Client: The target is an STAS domain-containing protein from Kribbella.
Target sequence: MTILEHEMSGQVADPGVRLERAGARVRIVVTTQLTEEVSAAVRELLVDACDRRTRCVVIALEAGLGPVGHEVLPHVLDVAERRCWSASCHLEVTASDPEVLELLASLGF
Starting minibinder, the first parent: SSEEEIEEAIERLEELLEELQELIEELQEMWHRMSPEEKEEKADEFMKANRKLFNLMKRADSADPDDIEEIRELIAEADELRDEIKEMLNQ

Structure prediction before any mutation:
């Protein structure tokens, strides 16, 4: 029992990103500031999100930008857009933080 | 009457957005027939057109239905996008 627990504890906790599927709709929920680590996690989840069953991918940005967010967000969205276009699915981006919303608007989202 | 002008503008906008959705589907079919090299070359142009359409649809949903100037601005942008996509399809 304890041996397996200490081996599993060597796996780093996720970076505040999770995937939620409801049928043809997939949500990638980002609960922390956008860092390079979070960006990589979102990009990995996009691979799993864009399959034949998916018609809509939602990237839900629930936190503020953080110190590198204005550099990271455009790259994440570029990757997401390319994958969703190739998979013939709709990409939606949601946020509530005013600074994030302003950046999204400037990028045409 | 001005109410009739607004209704006609809204109908025109809805028709343009429906046509644009069909044209984007044609771009998608064209995309899937491209070689990997062509896809890389055309990716930004095709994705930008798709993003412009979704932006127009979002703004149309949020538009004040009594603001004919806003509706006519959306029509002009939709017309311009339609010409852009038709040019892309004729490459």
């Amino acid at each position: 029992m304890t041996i397996l627990e200490h081996e599993m504890s060597g796996q780093v906790a996720d970076p505040g990103v999770r995937l939620e599927r409801a049928g043809a709709r997939v949500r990638i929920v980002v609960t922390t500031q956008l860092t390079e680590e979070v960006s990589a996690a979102v990009r990995e989840l996009l691979v799993d999100a864009c399959d034949r069953r998916t018609r809509c991918v939602v990237i839900a940005l629930e936190a503020g930008l953080g110190p590198v967010g204005h550099e990271v967000l455009p790259h994440v969205l570029d990757v997401a857009e390319r994958r969703c276009w190739s998979a013939s699915c709709h990409l939606e981006v949601t946020a509530s933080d005013p600074e994030v919303l302003e950046l999204l608007a400037s990028l045409g989202f | 009457s001005s109410e009739e002008e607004i209704e006609e503008a809204i109908e025109r906008l809805e028709e343009l957005l429906e046509e644009l959705q069909e044209l984007i589907e044609e771009l998608q079919e064209m995309w899937h027939r491209m070689s990997p090299e062509e896809k890389e070359e055309k990716a930004d142009e095709f994705m930008k057109a798709n993003r412009k359409l979704f932006n127009l649809m979002k703004r149309a949903d949020s538009a004040d239905p009594d603001d004919i100037e806003e509706i006519r601005e959306l029509i002009a942008e939709a017309d311009e996008l339609r010409d852009e996509i038709k040019e892309m399809l004729n490459q």
The structures and the rankings are both computed, and no measured affinities stand behind them. In the first step, what do the replacements Phe54 to Ser and Met57 to Val do, both in the binder's helix 2?

Consultant: Phe54 to Ser with Met57 to Val ranks higher, so the pair becomes the new parent. Phe54 packs on the target's His90, while Ser54 only grazes it. Residue 57 has no steady target contact before or after. A contact shrinks and the prediction still improves, so the contacts don't explain this gain.

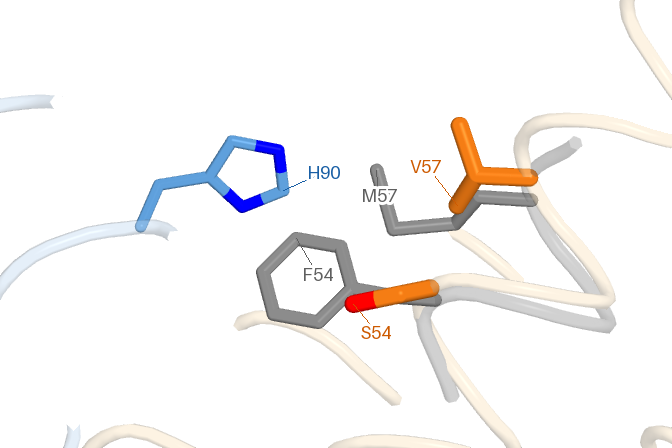
Phe54 to Ser and Met57 to Val, old side chains gray and new ones orange, near the target's His90 in blue. Each close-up shows one of several predicted models, with close polar atoms joined by dashes; the text counts only contacts that most of the models share.

Client: Next, Leu27 to Phe in helix 1 and Arg51 to Val in helix 2?

Consultant: Leu27 to Phe with Arg51 to Val is strongly disfavored by the calculation, and the parent stays. In the parent, Leu27 packs on the target's Trp85. Arg51 forms a salt bridge with the target's Glu81 and packs on Gly108 and Phe109 in its end loop. With both replaced, the model no longer places the binder with confidence. Uncharged Val cannot pair with Glu81, which probably hurts, though the two changes aren't separated.

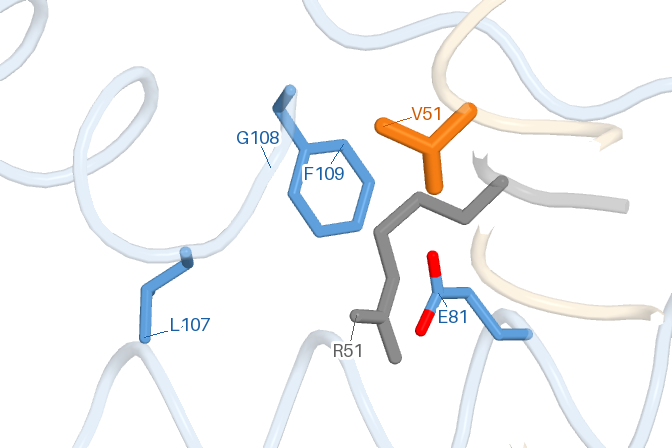
Arg51 to Val, with the target's Glu81, Leu107, Gly108 and Phe109.

Client: How about Arg33 to Ala in helix 1 with Asn50 to Ser in helix 2?

Consultant: That step comes out behind in the prediction, so the parent is kept. Arg33 has no steady target contact, and neither does Ala33. Asn50 packs on the target's Trp85, and so does Ser50. The listed contacts don't account for the drop; the loss of asparagine's larger, amide-bearing side chain may contribute.

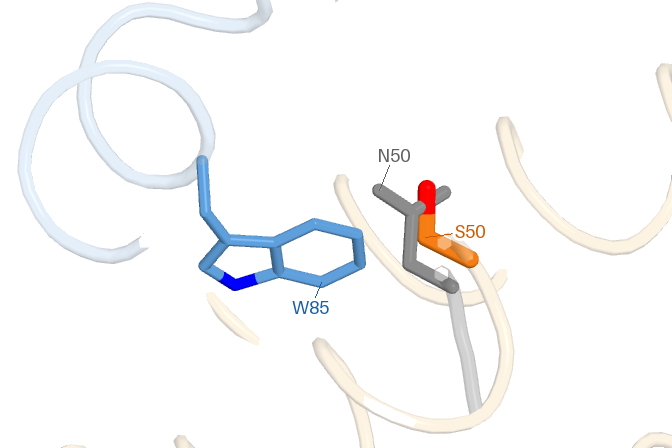
Asn50 to Ser beside the target's Trp85.

Client: Then two helix 1 replacements, Gln28 to Ile and His32 to Val?

Consultant: Gln28 to Ile with His32 to Val ranks far lower, and the parent is unchanged. Gln28's side chain hydrogen-bonds to the backbone of the target's Trp85 and packs on Trp85 and Ser88; His32 packs on Ser86. The variant has no reliably predicted placement. Ile cannot replace Gln28's side-chain hydrogen bond, a plausible part of the loss.

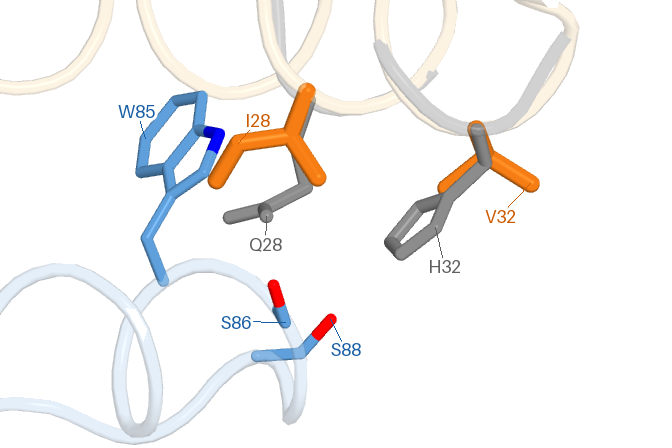
Gln28 to Ile and His32 to Val, laid onto the earlier pose, with the target's Trp85, Ser86 and Ser88.

Client: What if Gln28 becomes Trp, together with Arg51 to Asp?

Consultant: This combination is predicted to be highly deleterious; the parent holds. The binder sits differently on the target. Trp28 packs on Glu81, Arg82 and Trp85, while Asp51 loses the salt bridge to Glu81 and keeps only a hydrogen bond from its own backbone to Ser88. Asp has the same negative charge as Glu81, so it likely suits this spot poorly.

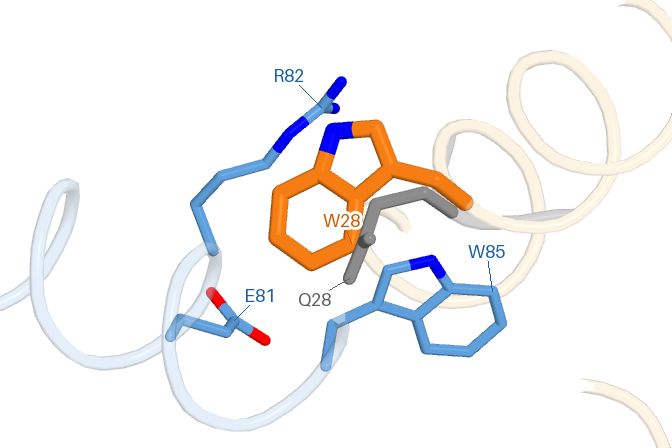
Gln28 to Trp, with the old binder laid onto the new pose, near the target's Glu81, Arg82 and Trp85.

Client: Next come Glu25 to Asp in helix 1 and Phe46 to Pro in helix 2.

Consultant: Glu25 to Asp with Phe46 to Pro comes out ahead in the prediction and becomes the parent. Residue 25 has no steady target contact either way. Phe46 and Pro46 both pack on the target's Trp85. Elsewhere, the binder's Trp31 gains packing on Ser86 and Leu27 loses its packing on Trp85. These contacts don't show why the pair helps, or which member does.

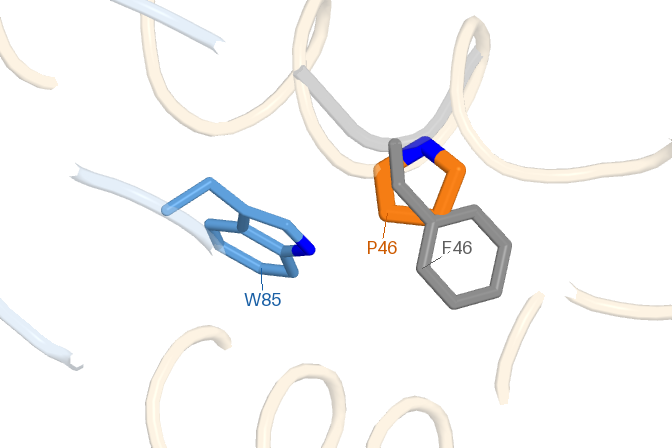
Phe46 to Pro against the target's Trp85.

Client: And Lys39 to Gln with Leu53 to Arg, both in helix 2?

Consultant: The calculation favors Lys39 to Gln with Leu53 to Arg, which now form part of the parent. None of the old or new side chains makes a steady target contact in these models, so the interface offers no explanation.

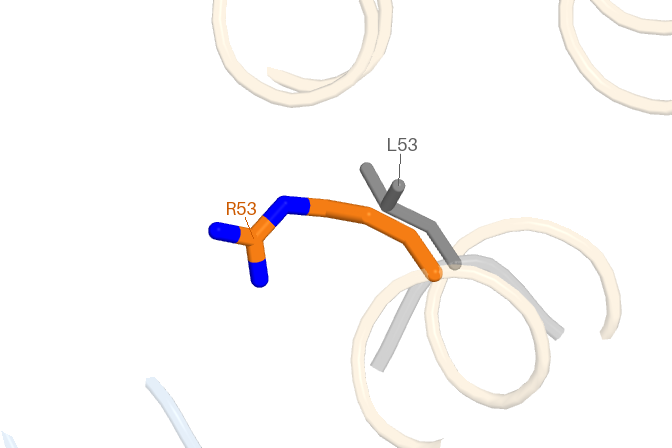
Leu53 to Arg, with no target residue close enough to be drawn.

Client: Still in helix 2, how do Met47 to Asp and Ser54 to Met fare?

Consultant: Met47 to Asp with Ser54 to Met falls far behind the parent, which remains in place. Met47 packs on the target's Glu81, Arg82 and Trp85; Asp47 keeps only Trp85. Residue 54 goes from a light touch on Leu91 to packing on His90. Ile24 and Leu27 gain packing on Trp85, and Lys58 gains a hydrogen bond to the backbone of Phe109, yet the ranking drops. A negative side chain near acidic Glu81 is a likely drawback.

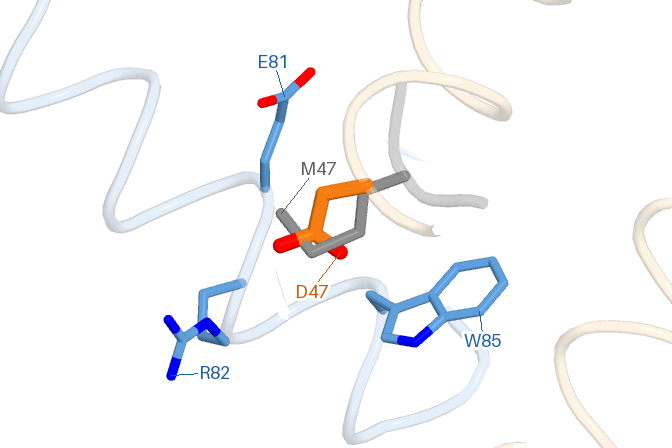
Met47 to Asp, with the target's Glu81, Arg82 and Trp85.

Client: Pro46 to Asn and Lys58 to Ser, again in helix 2?

Consultant: Pro46 to Asn with Lys58 to Ser is predicted to be strongly deleterious, so neither is carried forward. Asn46 still packs on the target's Trp85, as Pro46 does. Lys58's side chain hydrogen-bonds to the backbone of Val93, whereas Ser58 has no steady target contact. That lost bond, beyond the reach of a short Ser, may explain part of the fall.

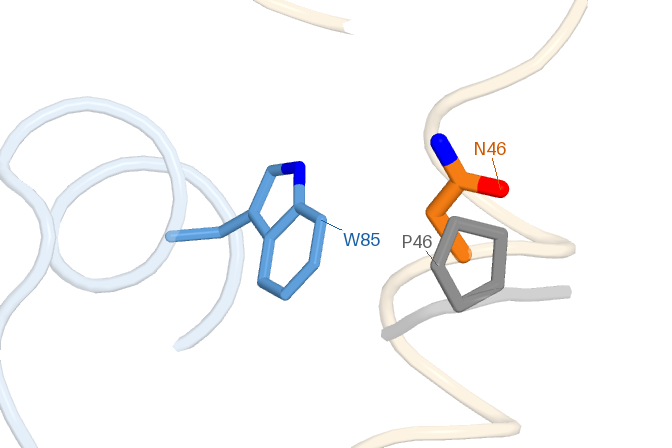
Pro46 to Asn beside the target's Trp85.

Client: Could two aromatics work in helix 2, Pro46 to Phe and Met47 to Phe?

Consultant: Pro46 to Phe with Met47 to Phe ranks much lower, leaving the parent as it is. Phe46 packs on the target's Trp85, and Phe47 keeps Met47's contacts with Glu81, Arg82 and Trp85. Around them, Ile24 and Leu27 gain Trp85, Trp31 loses Ser86, and the salt bridge to Arg82 passes from Asp44 to Glu40. With so much contact retained, the reason isn't visible.

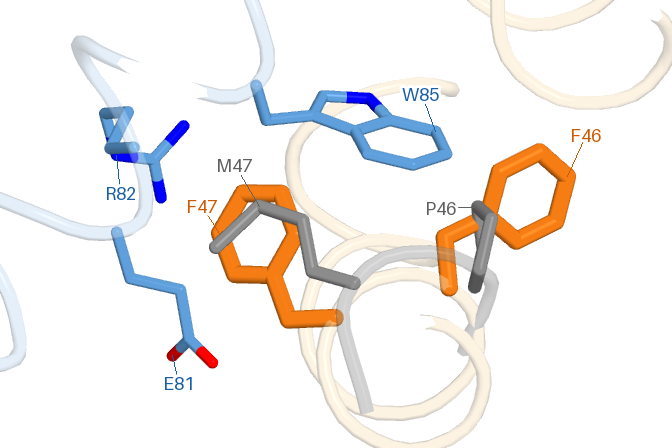
Pro46 to Phe and Met47 to Phe, with the target's Glu81, Arg82 and Trp85.

Client: What about Ile24 to Leu in helix 1 and Asn50 to Gly in helix 2?

Consultant: Ile24 to Leu with Asn50 to Gly is heavily disfavored, and the parent stands. Ile24's light touch on the target's Trp85 disappears with Leu24. Asn50's packing on Trp85 disappears with Gly50, which has no side chain to provide it. Gln28 also loses its hydrogen bond to the Trp85 backbone, while Ser54 gains one to the backbone of Leu91. The missing side chain at 50 is a likely contributor.

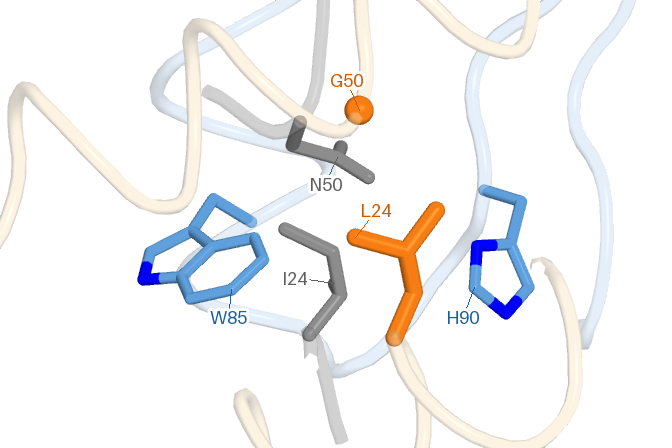
Ile24 to Leu and Asn50 to Gly, with the target's Trp85 and His90.

Client: Now three together: Gln21 to Phe and Gln28 to Met in helix 1, and Met47 to Lys in helix 2.

Consultant: The trio ranks higher and becomes the new parent. Gln21 barely meets the target's His90; Phe21 packs on Arg55, Cys56 and His90, and its backbone hydrogen-bonds to His90. Met28 gives up Gln28's hydrogen bond but packs on Trp85, Ser88, Cys89 and His90. Lys47 keeps Glu81 and Trp85 but not Arg82. Nearby, Ile24 reaches His90, and Asp25 forms a salt bridge with Arg55 and a hydrogen bond to His90. Trp31 loses Ser86, and Asp44 its salt bridge with Arg82. Broader apolar packing probably helps, but no single replacement can be credited.

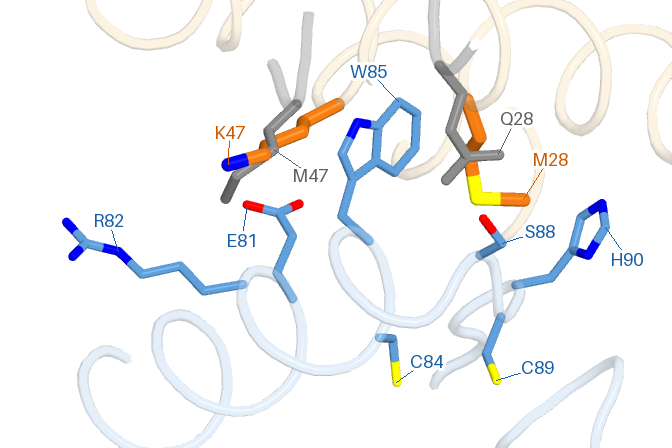
Gln28 to Met and Met47 to Lys, with target residues including Glu81, Trp85, Ser88 and His90.

Client: Would histidines serve, with Phe21 to His in helix 1 and Arg53 to His in helix 2?

Consultant: Phe21 to His with Arg53 to His lands far below the parent, which is retained. His21 packs only on the target's His90, losing Arg55, Cys56 and the backbone hydrogen bond. In this parent Arg53 packs on His90 and Glu92 and forms a salt bridge with Glu92; His53 keeps only His90. Losing arginine's firm positive charge opposite Glu92 is a plausible cost.

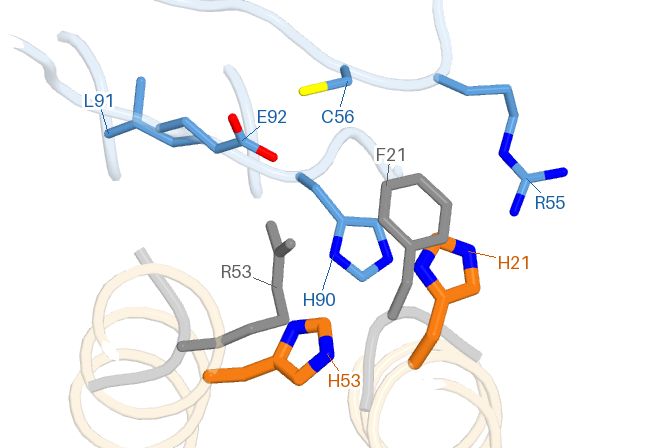
Phe21 to His and Arg53 to His, with the target's Arg55, Cys56, His90 and Glu92.

Client: And Lys58 to Thr with Asp61 to Asn, in helix 2?

Consultant: Lys58 to Thr with Asp61 to Asn is predicted to be neutral, and the parent is kept. Lys58 packs on the target's Leu101 and hydrogen-bonds to the backbone of Phe109; Thr58 instead hydrogen-bonds to the backbone of Val93. Residue 61 has no steady contact either way, and Glu22 gains a salt bridge with Arg55. One polar contact replacing another may explain the balance.

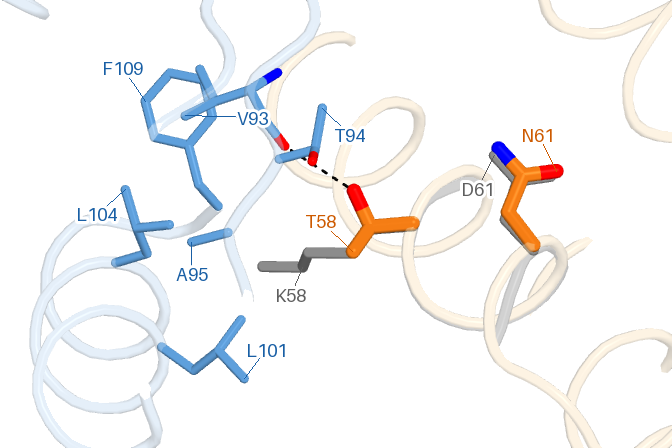
Lys58 to Thr and Asp61 to Asn, with target residues including Val93, Leu101 and Phe109.

Client: How about Ile24 to Met in helix 1 and Asn50 to Leu in helix 2?

Consultant: Ile24 to Met with Asn50 to Leu is predicted to be severely deleterious; the parent remains. Met24 packs on the target's Trp85 and His90, just as Ile24 does. Leu50 keeps Asn50's packing on Trp85 but loses its hydrogen bond to the Leu91 backbone, which a hydrocarbon side chain cannot make. That is a likely part of the cost. Phe21 also loses Cys56, Lys47 loses Glu81, and Arg53 loses His90.

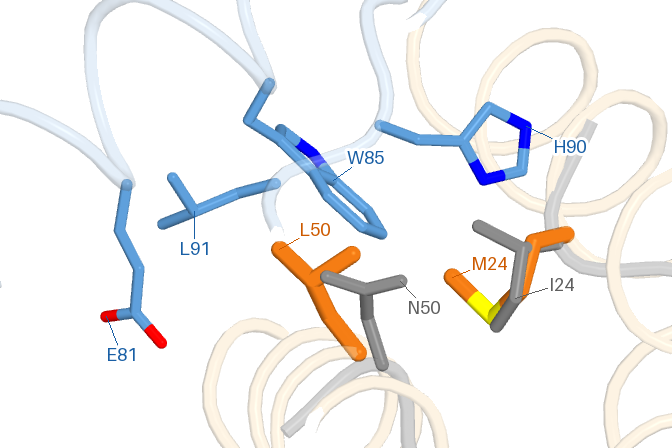
Ile24 to Met and Asn50 to Leu, with the target's Glu81, Trp85, His90 and Leu91.

Client: Then Pro46 to Lys and Lys47 to Arg, side by side in helix 2?

Consultant: Pro46 to Lys with Lys47 to Arg ranks lower, so the parent is unchanged. Lys46 still packs on the target's Trp85. Arg47 keeps Glu81 but exchanges Trp85 for Arg82, and two positive charges close together probably repel. Arg51 gains packing on Glu81, while Arg53 loses His90.

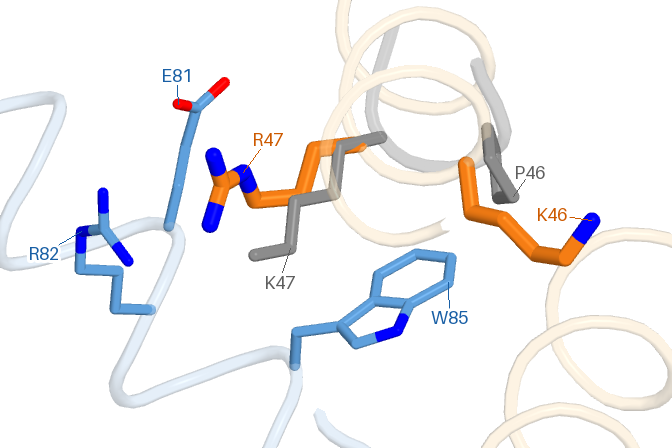
Pro46 to Lys and Lys47 to Arg, with the target's Glu81, Arg82 and Trp85.

Client: And Ile24 to Val in helix 1 with Asp66 to Gln in a loop?

Consultant: Ile24 to Val with Asp66 to Gln makes no real difference to the prediction, and the parent is retained. Val24 packs on the target's Trp85 and His90 as Ile24 does, and residue 66 has no steady contact in either version. A slightly smaller aliphatic side chain seems to be tolerated.

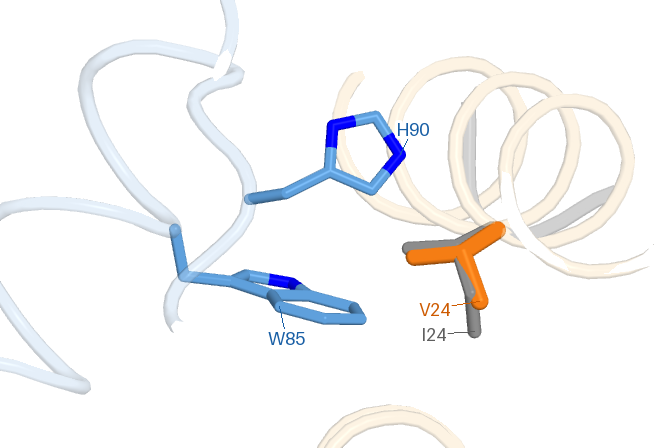
Ile24 to Val, with the target's Trp85 and His90.

Client: Which design is best overall, and what does it carry?

Consultant: The best is the parent formed by Gln21 to Phe, Gln28 to Met and Met47 to Lys, on top of the earlier gains at 25, 39, 46, 53, 54 and 57. It ranks far higher than the start, with a confidently predicted interface.
Best design: SSEEEIEEAIERLEELLEELFELIDELMEMWHRMSPEEQEEKADEPKKANRKRSNLVKRADSADPDDIEEIRELIAEADELRDEIKEMLNQ

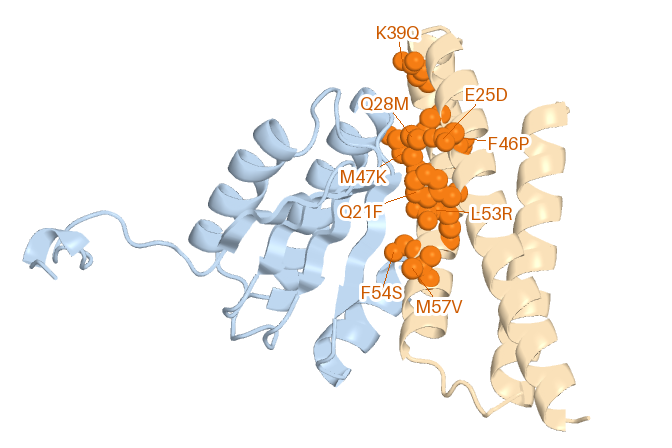
The whole complex, target pale blue and binder pale orange, with the side chains that differ from the start as orange spheres.

Client: So what does this target want from a binder?

Consultant: The predictions favor two helices closing around the target's Trp85, with His90 as a second anchor. From helix 1, they favor Phe at 21, a aliphatic residue at 24 (Ile or Val), and Met at 28; Ile and Trp at 28 appear only in failing pairs. Asp25 adds a polar link to Arg55 and His90.

From helix 2, Asn50 looks worth keeping: Ser, Gly and Leu all rank lower, though always alongside another change. Arg51 pairs with Glu81, and both Val and Asp there accompany large losses. Lys suits 47 beside Glu81, whereas Asp, Phe and Arg come with declines. Arg53 can pair with Glu92. Pro is favored at 46 over Phe, Asn and Lys, for reasons the contacts don't reveal. Small Ser is favored at 54, and 58 seems to need a side chain that can hydrogen-bond to the target's backbone, as Lys and Thr do.

The predictions advise against removing charge opposite Glu81 or Glu92, placing negative charge near Glu81, or trading Asn50 for a residue that merely fills space. Most replacements were tried in combination, so these are leanings rather than isolated effects.